# Mutating a minibinder against a Pontibacter DUF5329 protein

The target is a DUF5329 domain-containing protein from Pontibacter.

Target sequence: MFKKLILGLALATAFSVYAPTTLAQSGPQATASTTALSEDQKINKLIAYIRNLEGATFIRNGSEHSPAEAADHLQAKYKKHAKRVTTAEIFIEQLASKSSMSGEVYKIKMPNGSVTEAGKVLRAELQRLSQASAGN

Starting binder: SESPYQQLRKILGGDPEFDRFIDRLEYADNEEEDRALEKEFLEFLSKYPPETQEKIIKLMKKMLERYSKFN

Structure prediction before any mutation:
């Protein structure tokens, strides 16, 4: 409501899609890979990686969040945008690296106090996942 | 050039309350949360002169328009 009202202040009646759940379960075509991770599987592993970063603090729009909160948010973004987010690289670039509201970069403060861009952390984990999938 | 968010932060003097508001606005995913944020925004605006309120509203609209295109 607020997002709609600000966009159309005073006059506009944009039919906004605060739609309850029209899901688009696209039926992906499983070409039956046996050992390679699908892109959906990679994205889910990245979200789980975030959730399990014990002791880390996620910094978004100047506010601090727990790993669980950060993971829940990324999962919600992924579900909302699944049709256009077709690879783990696109997921990191378009959903997990910076705010779509402010344009500000997401950051992670590790338990040792170091602060790093979330996108860099996720790209490193994606590389690790790709190497592990290859059996090395 | 400066984003609408950066321009807002300059007008508002880097107020952490605004940063928290923007973060909550980005994550709001239901009507109840959205309505609560609307109330908070109107109260926040009431602290400023009318001409500053208009400028804040205009920049907020630009920011939300960009957000809508991503979502």
């Amino acid at each position: 409501m607020f997002k709609k009202l600000i966009l159309g202040l005073a006059l506009a009646t944009a039919f906004s899609v605060y739609a309850p759940t029209t899901l688009a379960q696209s039926g992906p075509q499983a070409t039956a890979s046996t050992t390679a991770l699908s892109e959906d599987q990679k994205i889910n592993k990245l979200i789980a990686y975030i959730r399990n970063l014990e002791g880390a603090t996620f910094i978004r729009n100047g506010s601090e969040h727990s790993p669980a909160e950060a993971a829940d948010h990324l999962q919600a973004k992924y579900k909302k945008h699944a049709k256009r987010v077709t690879t783990a690289e696109i997921f990191i670039e378009q959903l997990a690296s910076k705010s779509s509201m402010s344009g500000e970069v997401y950051k992670i403060k590790m338990p040792n106090g170091s602060v790093t861009e979330a996108g860099k952390v996720l790209r490193a984990e994606l590389q690790r996942l790709s190497q592990a999938s290859a059996g090395n | 050039s400066e984003s609408p968010y950066q321009q807002l932060r300059k007008i508002l003097g880097g107020d952490p309350e605004f940063d928290r508001f923007i973060d909550r606005l980005e994550y709001a995913d239901n009507e109840e949360e959205d309505r609560a944020l609307e109330k908070e925004f109107l109260e926040f605006l009431s602290k400023y002169p009318p001409e500053t309120q208009e400028k804040i509203i205009k920049l907020m609209k630009k920011m939300l328009e960009r957000y809508s295109k991503f979502n």

Every structure and every statement about binding here comes from computational prediction, not measurement.

## Helix 2 and its neighbours

What do L25I, E26Q and E38Q do to the starting design?

Result: Computed binding goes down sharply, and the mutant has no reliable pose. In the starting binder, Leu25 and Glu38 rest against target Phe2, while Glu26 forms a salt bridge with target Lys77 and hydrogen bonds to Asn61, Ser99, Ser100 and Tyr106. Removing that charge is a plausible cause, but the three mutations cannot be separated.

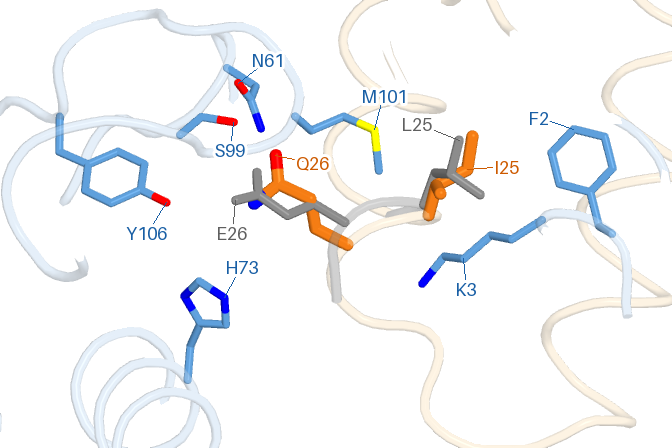
E26Q and L25I on the earlier pose near target Phe2, Ser99 and Met101, with old side chains gray, new ones orange and target residues blue. Each close-up shows one of several predicted models, with close polar atoms joined by dashes; the description keeps to bonds found in a majority of the models.

How does D34Y, in helix 3, fare?

Result: The modelled interface deteriorates. The binder's Asp34 hydrogen-bonds to the backbone of target Met1, Phe2 and Lys3. The bulkier, neutral tyrosine lies against target Leu9 and Ala10 instead, and the pose shifts, apparently a poor trade.

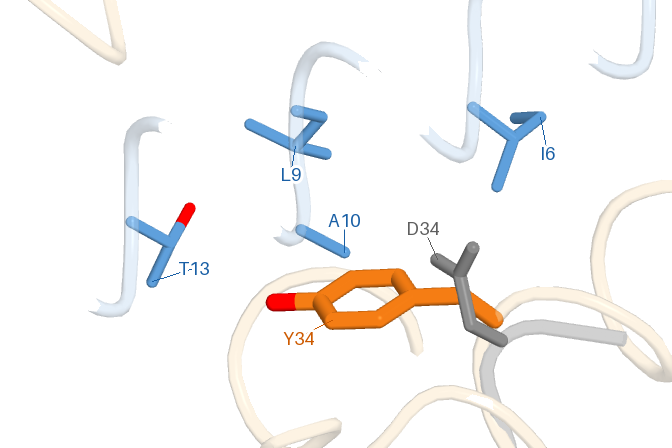
D34Y near target Leu9 and Ala10, with the old binder laid onto the new pose.

What about Q6R, L25T and S68A together?

Result: Computed binding goes up, making this mutant the current lead. In helix 1, Gln6 only grazes target Glu104, whereas the positive Arg6 forms a salt bridge with it. Thr25 keeps leucine's packing against target Phe2 and Met101, and position 68 stays marginal. The charge pair may contribute, though it is not isolated.

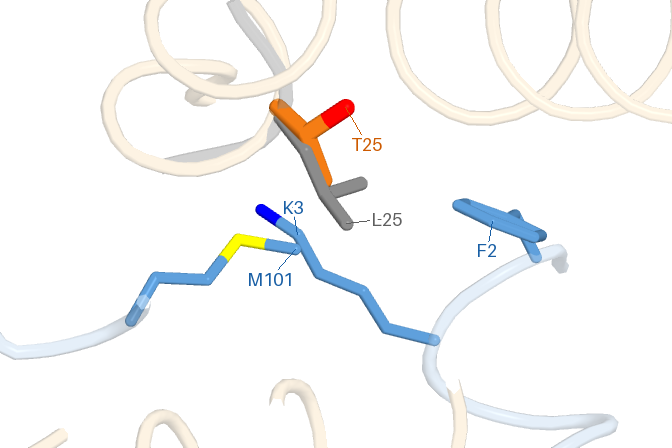
L25T beside target Phe2, Lys3 and Met101.

What happens on adding S3R, T25Y and A28T?

Result: The combination is expected to hurt. The binder's Arg3 gains a salt bridge to target Glu104, but the pose shifts. Tyr25 keeps target Met101 while losing Phe2, and the backbone hydrogen bond at loop position 28 moves from target Lys3 to Lys80. An extra charge pair evidently does not guarantee a gain.

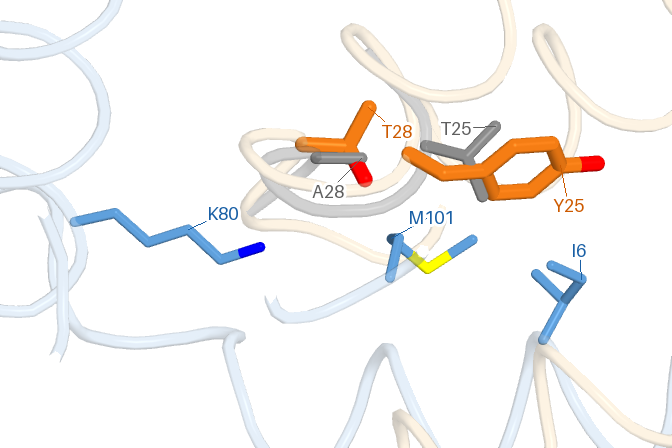
T25Y and A28T near target Lys80 and Met101, with the old binder laid onto the new pose.

How does helix 2 respond to D19T, D23K and T25I?

Result: The modelled interface deteriorates badly, leaving no dependable pose. In the current lead, Asp19 touches target Asn61 and Gly62, Thr25 touches Phe2 and Met101, and Asp23 pairs with target Arg60. Lysine at 23 would face a like charge, a possible but unisolated cause.

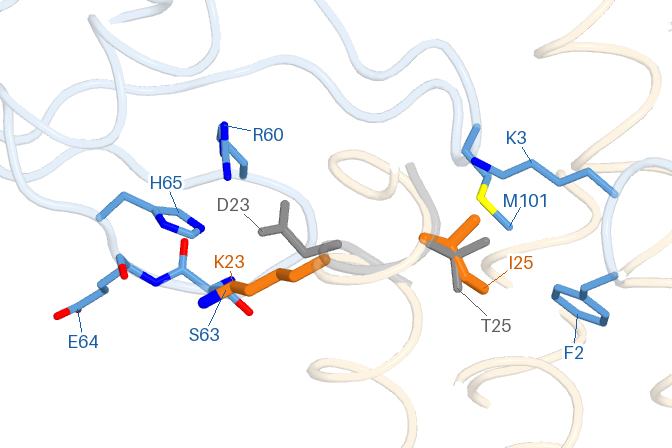
D23K and T25I on the earlier pose, near target Arg60, His65 and Met101.

What does Y27I do alone?

Result: Computed binding goes up substantially, and this becomes the current lead. The binder's Tyr27 lies against target Arg60, His73 and Lys77 and hydrogen-bonds to Tyr106. The smaller isoleucine settles on target Ala76, and the pose shifts. Some polar contacts to target Asn61 and His65 go, but the backbones of binder Thr25 and Glu26 now hydrogen-bond to target Lys80. A compact hydrophobic group probably lets the end of helix 2 sit more snugly.

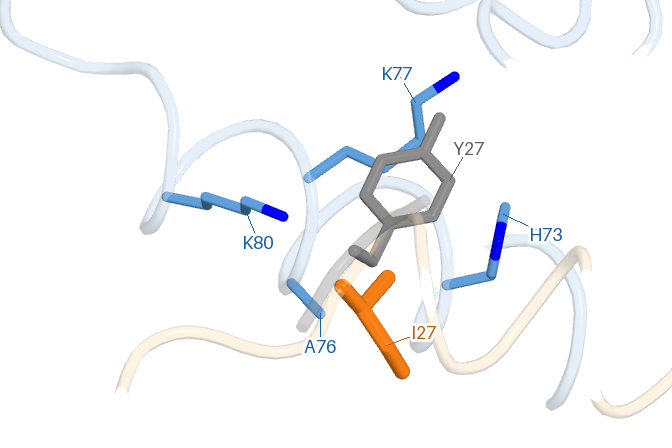
Y27I near target His73, Ala76 and Lys80, with the old binder laid onto the new pose.

## Around the target's Lys77 and Ser100

What follows from E26L, L45M and L64I?

Result: Computed binding goes down steeply, with no trustworthy pose. Leucine cannot reproduce Glu26's salt bridge to target Lys77 or its side-chain hydrogen bonds around Ser99 and Ser100. That is a likely problem, although binder Leu64, which rests on target Leu9 and Met101, also changes. Leu45 has no lasting target contact.

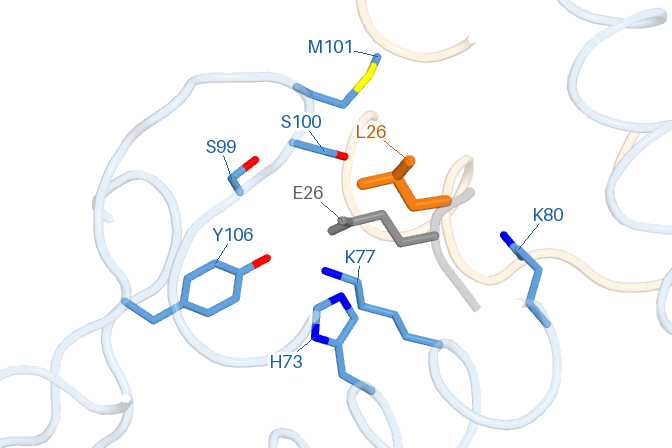
E26L among target Lys77, Ser99, Ser100 and Met101.

Does the charge reversal R35D matter?

Result: Computed binding is essentially unchanged, and the mutation is not kept. Neither arginine nor aspartate at this helix 3 position holds a contact with the target, which may explain the indifference.

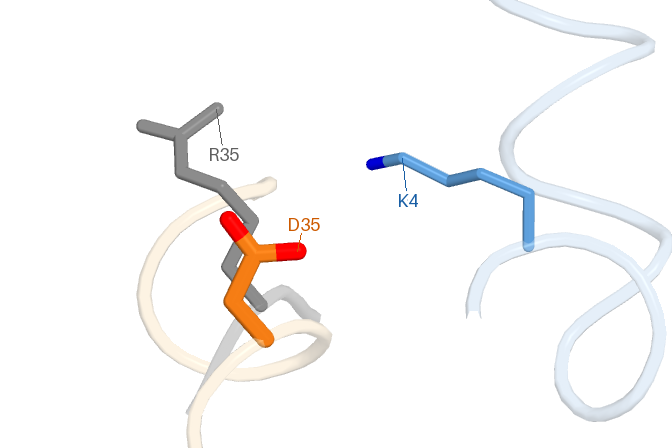
R35D with target Lys4.

How do E26D, L42Y and R66D compare with the current lead?

Result: The modelled interface deteriorates. The shorter Asp26 still hydrogen-bonds around target Ser99 and Ser100 but loses the Lys77 salt bridge. Tyr42 gives up leucine's packing on target Phe2 and Ile6, and the pose shifts. R66D removes a positive charge near target Lys98, seemingly too little to compensate.

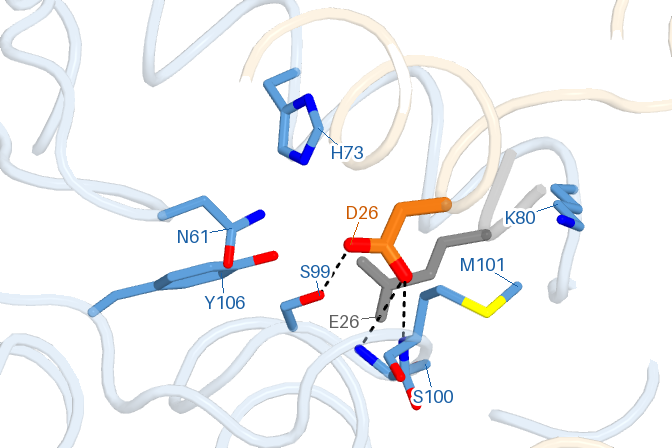
E26D near target Lys80, Ser99 and Ser100.

What is the effect of R6N, E26Y and N71M?

Result: They are expected to hurt severely, and no convincing pose emerges. The binder loses the charges that pair Arg6 with target Glu104 and Glu26 with target Lys77, and a large ring may fit the latter site poorly. Asn71 has only glancing contacts to lose.

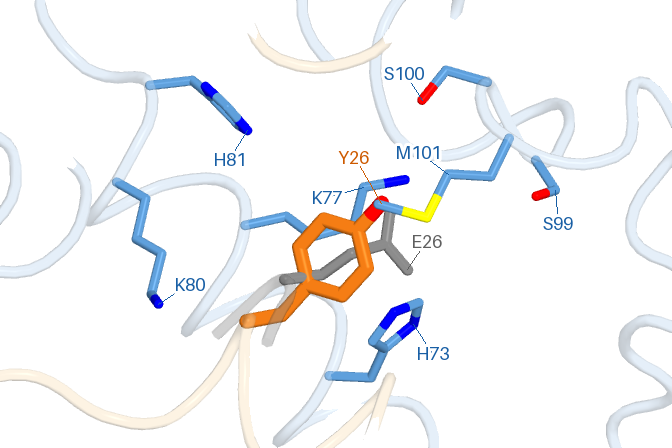
E26Y near target Lys77, Lys80 and Ser100.

## The flanks of the interface

What do T25I, R35D and N71Q do together?

Result: The modelled interface improves, and all three pass into the current lead. Like threonine, Ile25 touches target Met101 and bonds through its backbone to Lys80, but its greater hydrophobicity may suit methionine better. Asp35 still has no steady partner, and Gln71 only brushes the target. Elsewhere, binder Glu38 gains a hydrogen bond to the backbone of target Lys3, and Leu64 meets target Ile6. No single mutation can take the credit, but Ile25, present in two earlier mutants that fared badly, is clearly acceptable here.

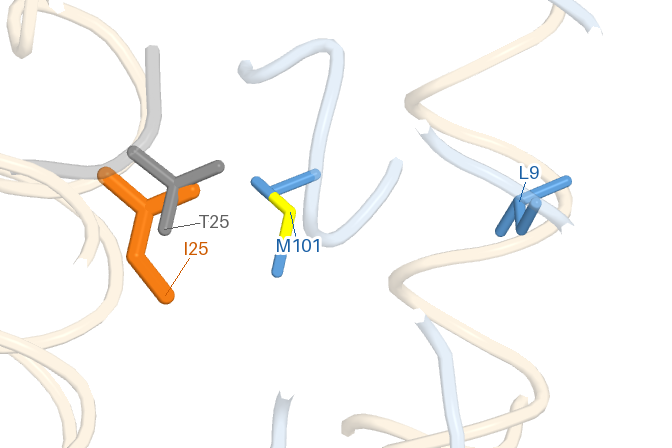
T25I beside target Leu9 and Met101.

What does shortening a helix 3 side chain with E31D do?

Result: Computed binding holds level, and Glu31 stays. The glutamate lies against target Tyr18, while aspartate merely skims target Lys3. The Tyr18 contact appears to count for little.

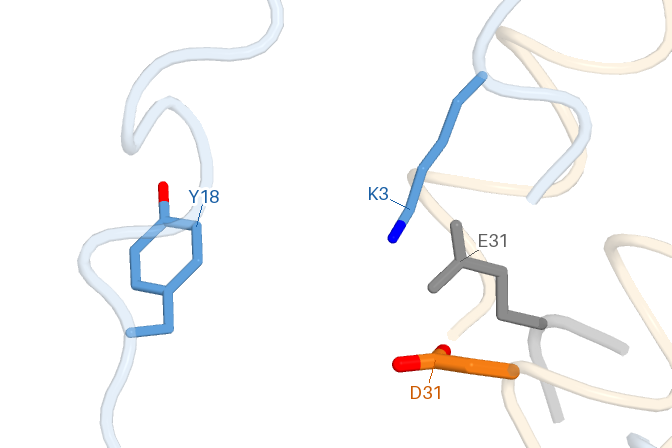
E31D with target Lys3 and Tyr18.

How does D19F, in helix 2, turn out?

Result: It is expected to hurt. The binder's Asp19 touches target Asn61 and hydrogen-bonds to Ser63. Phenylalanine cannot make that bond and hardly reaches Asn61, suggesting that this polar patch offers a ring little.

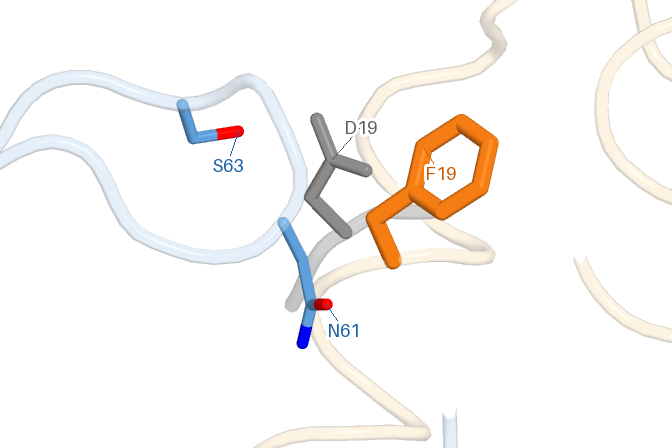
D19F near target Asn61 and Ser63.

Does R6K make a difference?

Result: The modelled interface is about as good as before, and Arg6 is retained. Lysine keeps the positive charge but only grazes target Glu104, so arginine's close salt bridge seems dispensable in this lead.

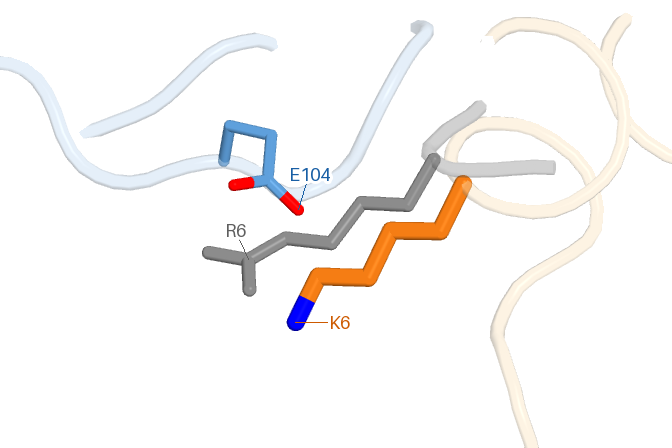
R6K beside target Glu104.

What happens with F70S, at the end of helix 4?

Result: Computed binding scarcely moves, and the current lead keeps Phe70. Its ring lies against target His81, Arg84, Gln94, Leu95 and Ser100, nearly all of which serine gives up. Binder Gln71 gains a hydrogen bond to His81, but the contacts do not really explain why the loss costs so little.

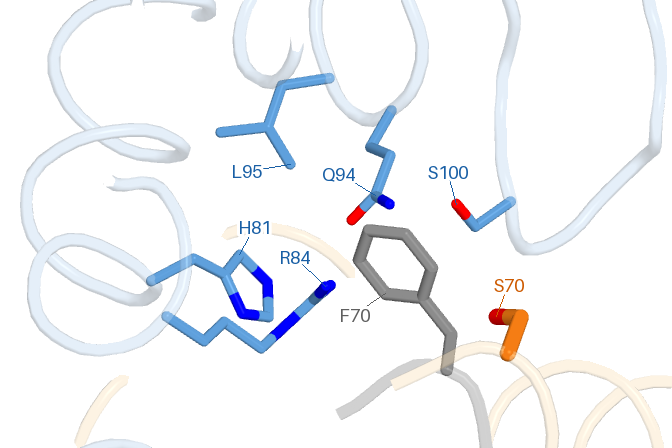
F70S among target His81, Arg84, Gln94, Leu95 and Ser100.

## The end of helix 2 and the adjacent helices

What comes of R6Q, E26D and M63L?

Result: Computed binding goes down. Gln6 loses the salt bridge to target Glu104, and Leu63 in helix 4 keeps target Met101 but not Ser102. This time Asp26 does pair with target Lys77, yet it loses Ser99, Met101 and the backbone bond to Lys80. Both Asp26 mutants hold only part of glutamate's network, hinting that length matters as well as charge.

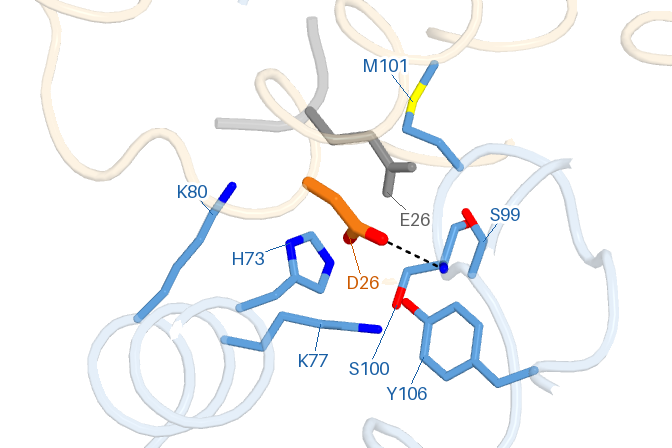
E26D near target Lys77, Ser99 and Ser100.

What does A28P do in the loop after helix 2?

Result: The modelled interface deteriorates dramatically. Ala28 makes a backbone hydrogen bond to target Lys80, whereas proline rests on target Ala76 instead. The backbone bonds from binder Ile25 and Glu26 to Lys80 vanish too. Proline's rigid ring probably disturbs the turn that presents these groups to the lysine.

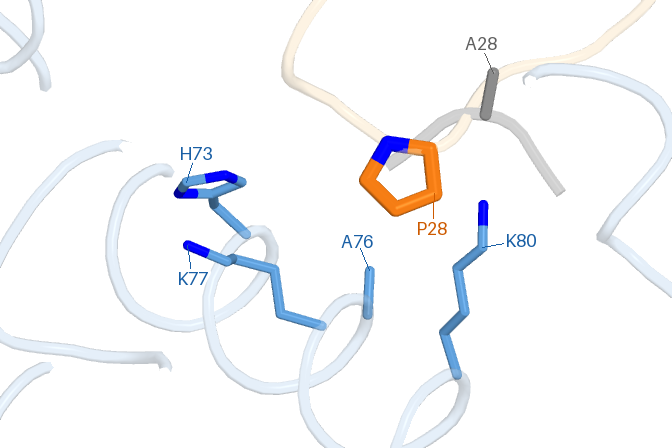
A28P near target Ala76 and Lys80.

How do P16D, E38Q and M63I fare?

Result: Computed binding goes down a long way, and the pose shifts. Glu38 lies against target Phe2 and Lys3 and hydrogen-bonds to the Lys3 backbone, while Gln38 only skims Leu7. Ile63 loses target Ser102, and Asp16 adds just a faint touch on target Ser63. Both mutants carrying E38Q fare badly, so the acid may matter, but neither isolates it.

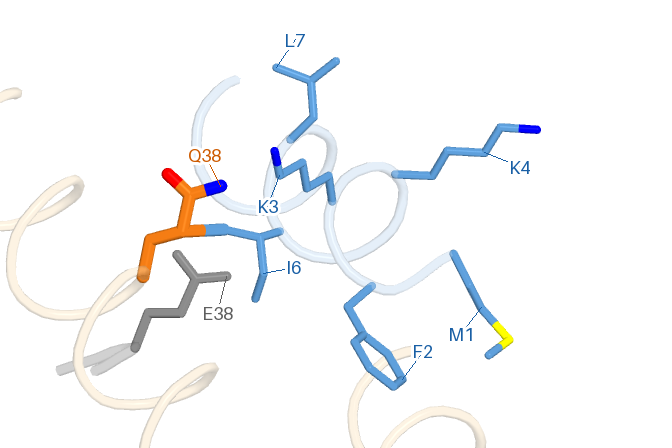
E38Q near target Phe2, Lys3 and Leu7.

## What the predictions favor

The best design overall carries Q6R, L25I, Y27I, R35D, S68A and N71Q. Its predicted binding is far better than the starting design's, and its interface is modelled with confidence.

Final binder: SESPYRQLRKILGGDPEFDRFIDRIEIADNEEEDDALEKEFLEFLSKYPPETQEKIIKLMKKMLERYAKFQ

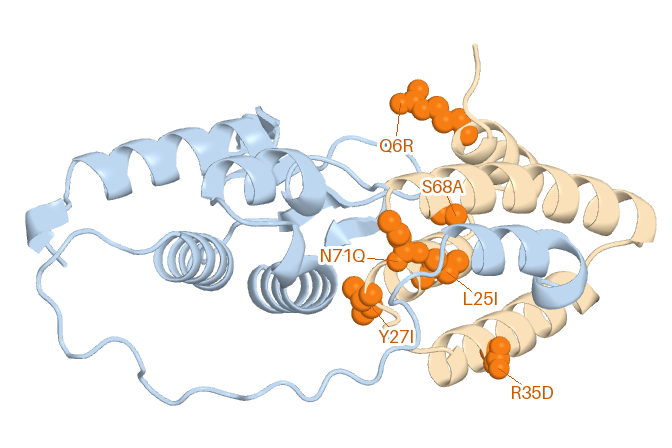
The final complex, with the target pale blue, the binder pale orange and side chains that differ from the start as orange spheres.

The predictions favor a binder anchored by the end of helix 2. Position 27 does best with a compact hydrophobic side chain against target Ala76, the clearest single gain. Position 26 favors glutamate, reaching target Lys77, Ser99 and Ser100; every replacement fares worse, though always alongside other mutations. The backbone at binder positions 25, 26 and 28 should stay free to hydrogen-bond with target Lys80.

Around this anchor, binder Ile22, Ile25, Met63, Leu64 and Tyr67 cover target Met101, while Phe41, Met60 and Leu64 meet target Phe2, so hydrophobic side chains seem apt there. Acids appear to suit binder position 19 by target Ser63, 23 by Arg60 and 38 by the Lys3 backbone. Position 6 accepts arginine or lysine near target Glu104, and positions 31, 35 and 70 tolerate the substitutions tried.

The models argue against proline at 28, aromatic rings at 19 and 27 and, in the starting pose, tyrosine at 34. More tentatively, they discourage a positive charge at 23 and any loss of glutamate at 26 or 38.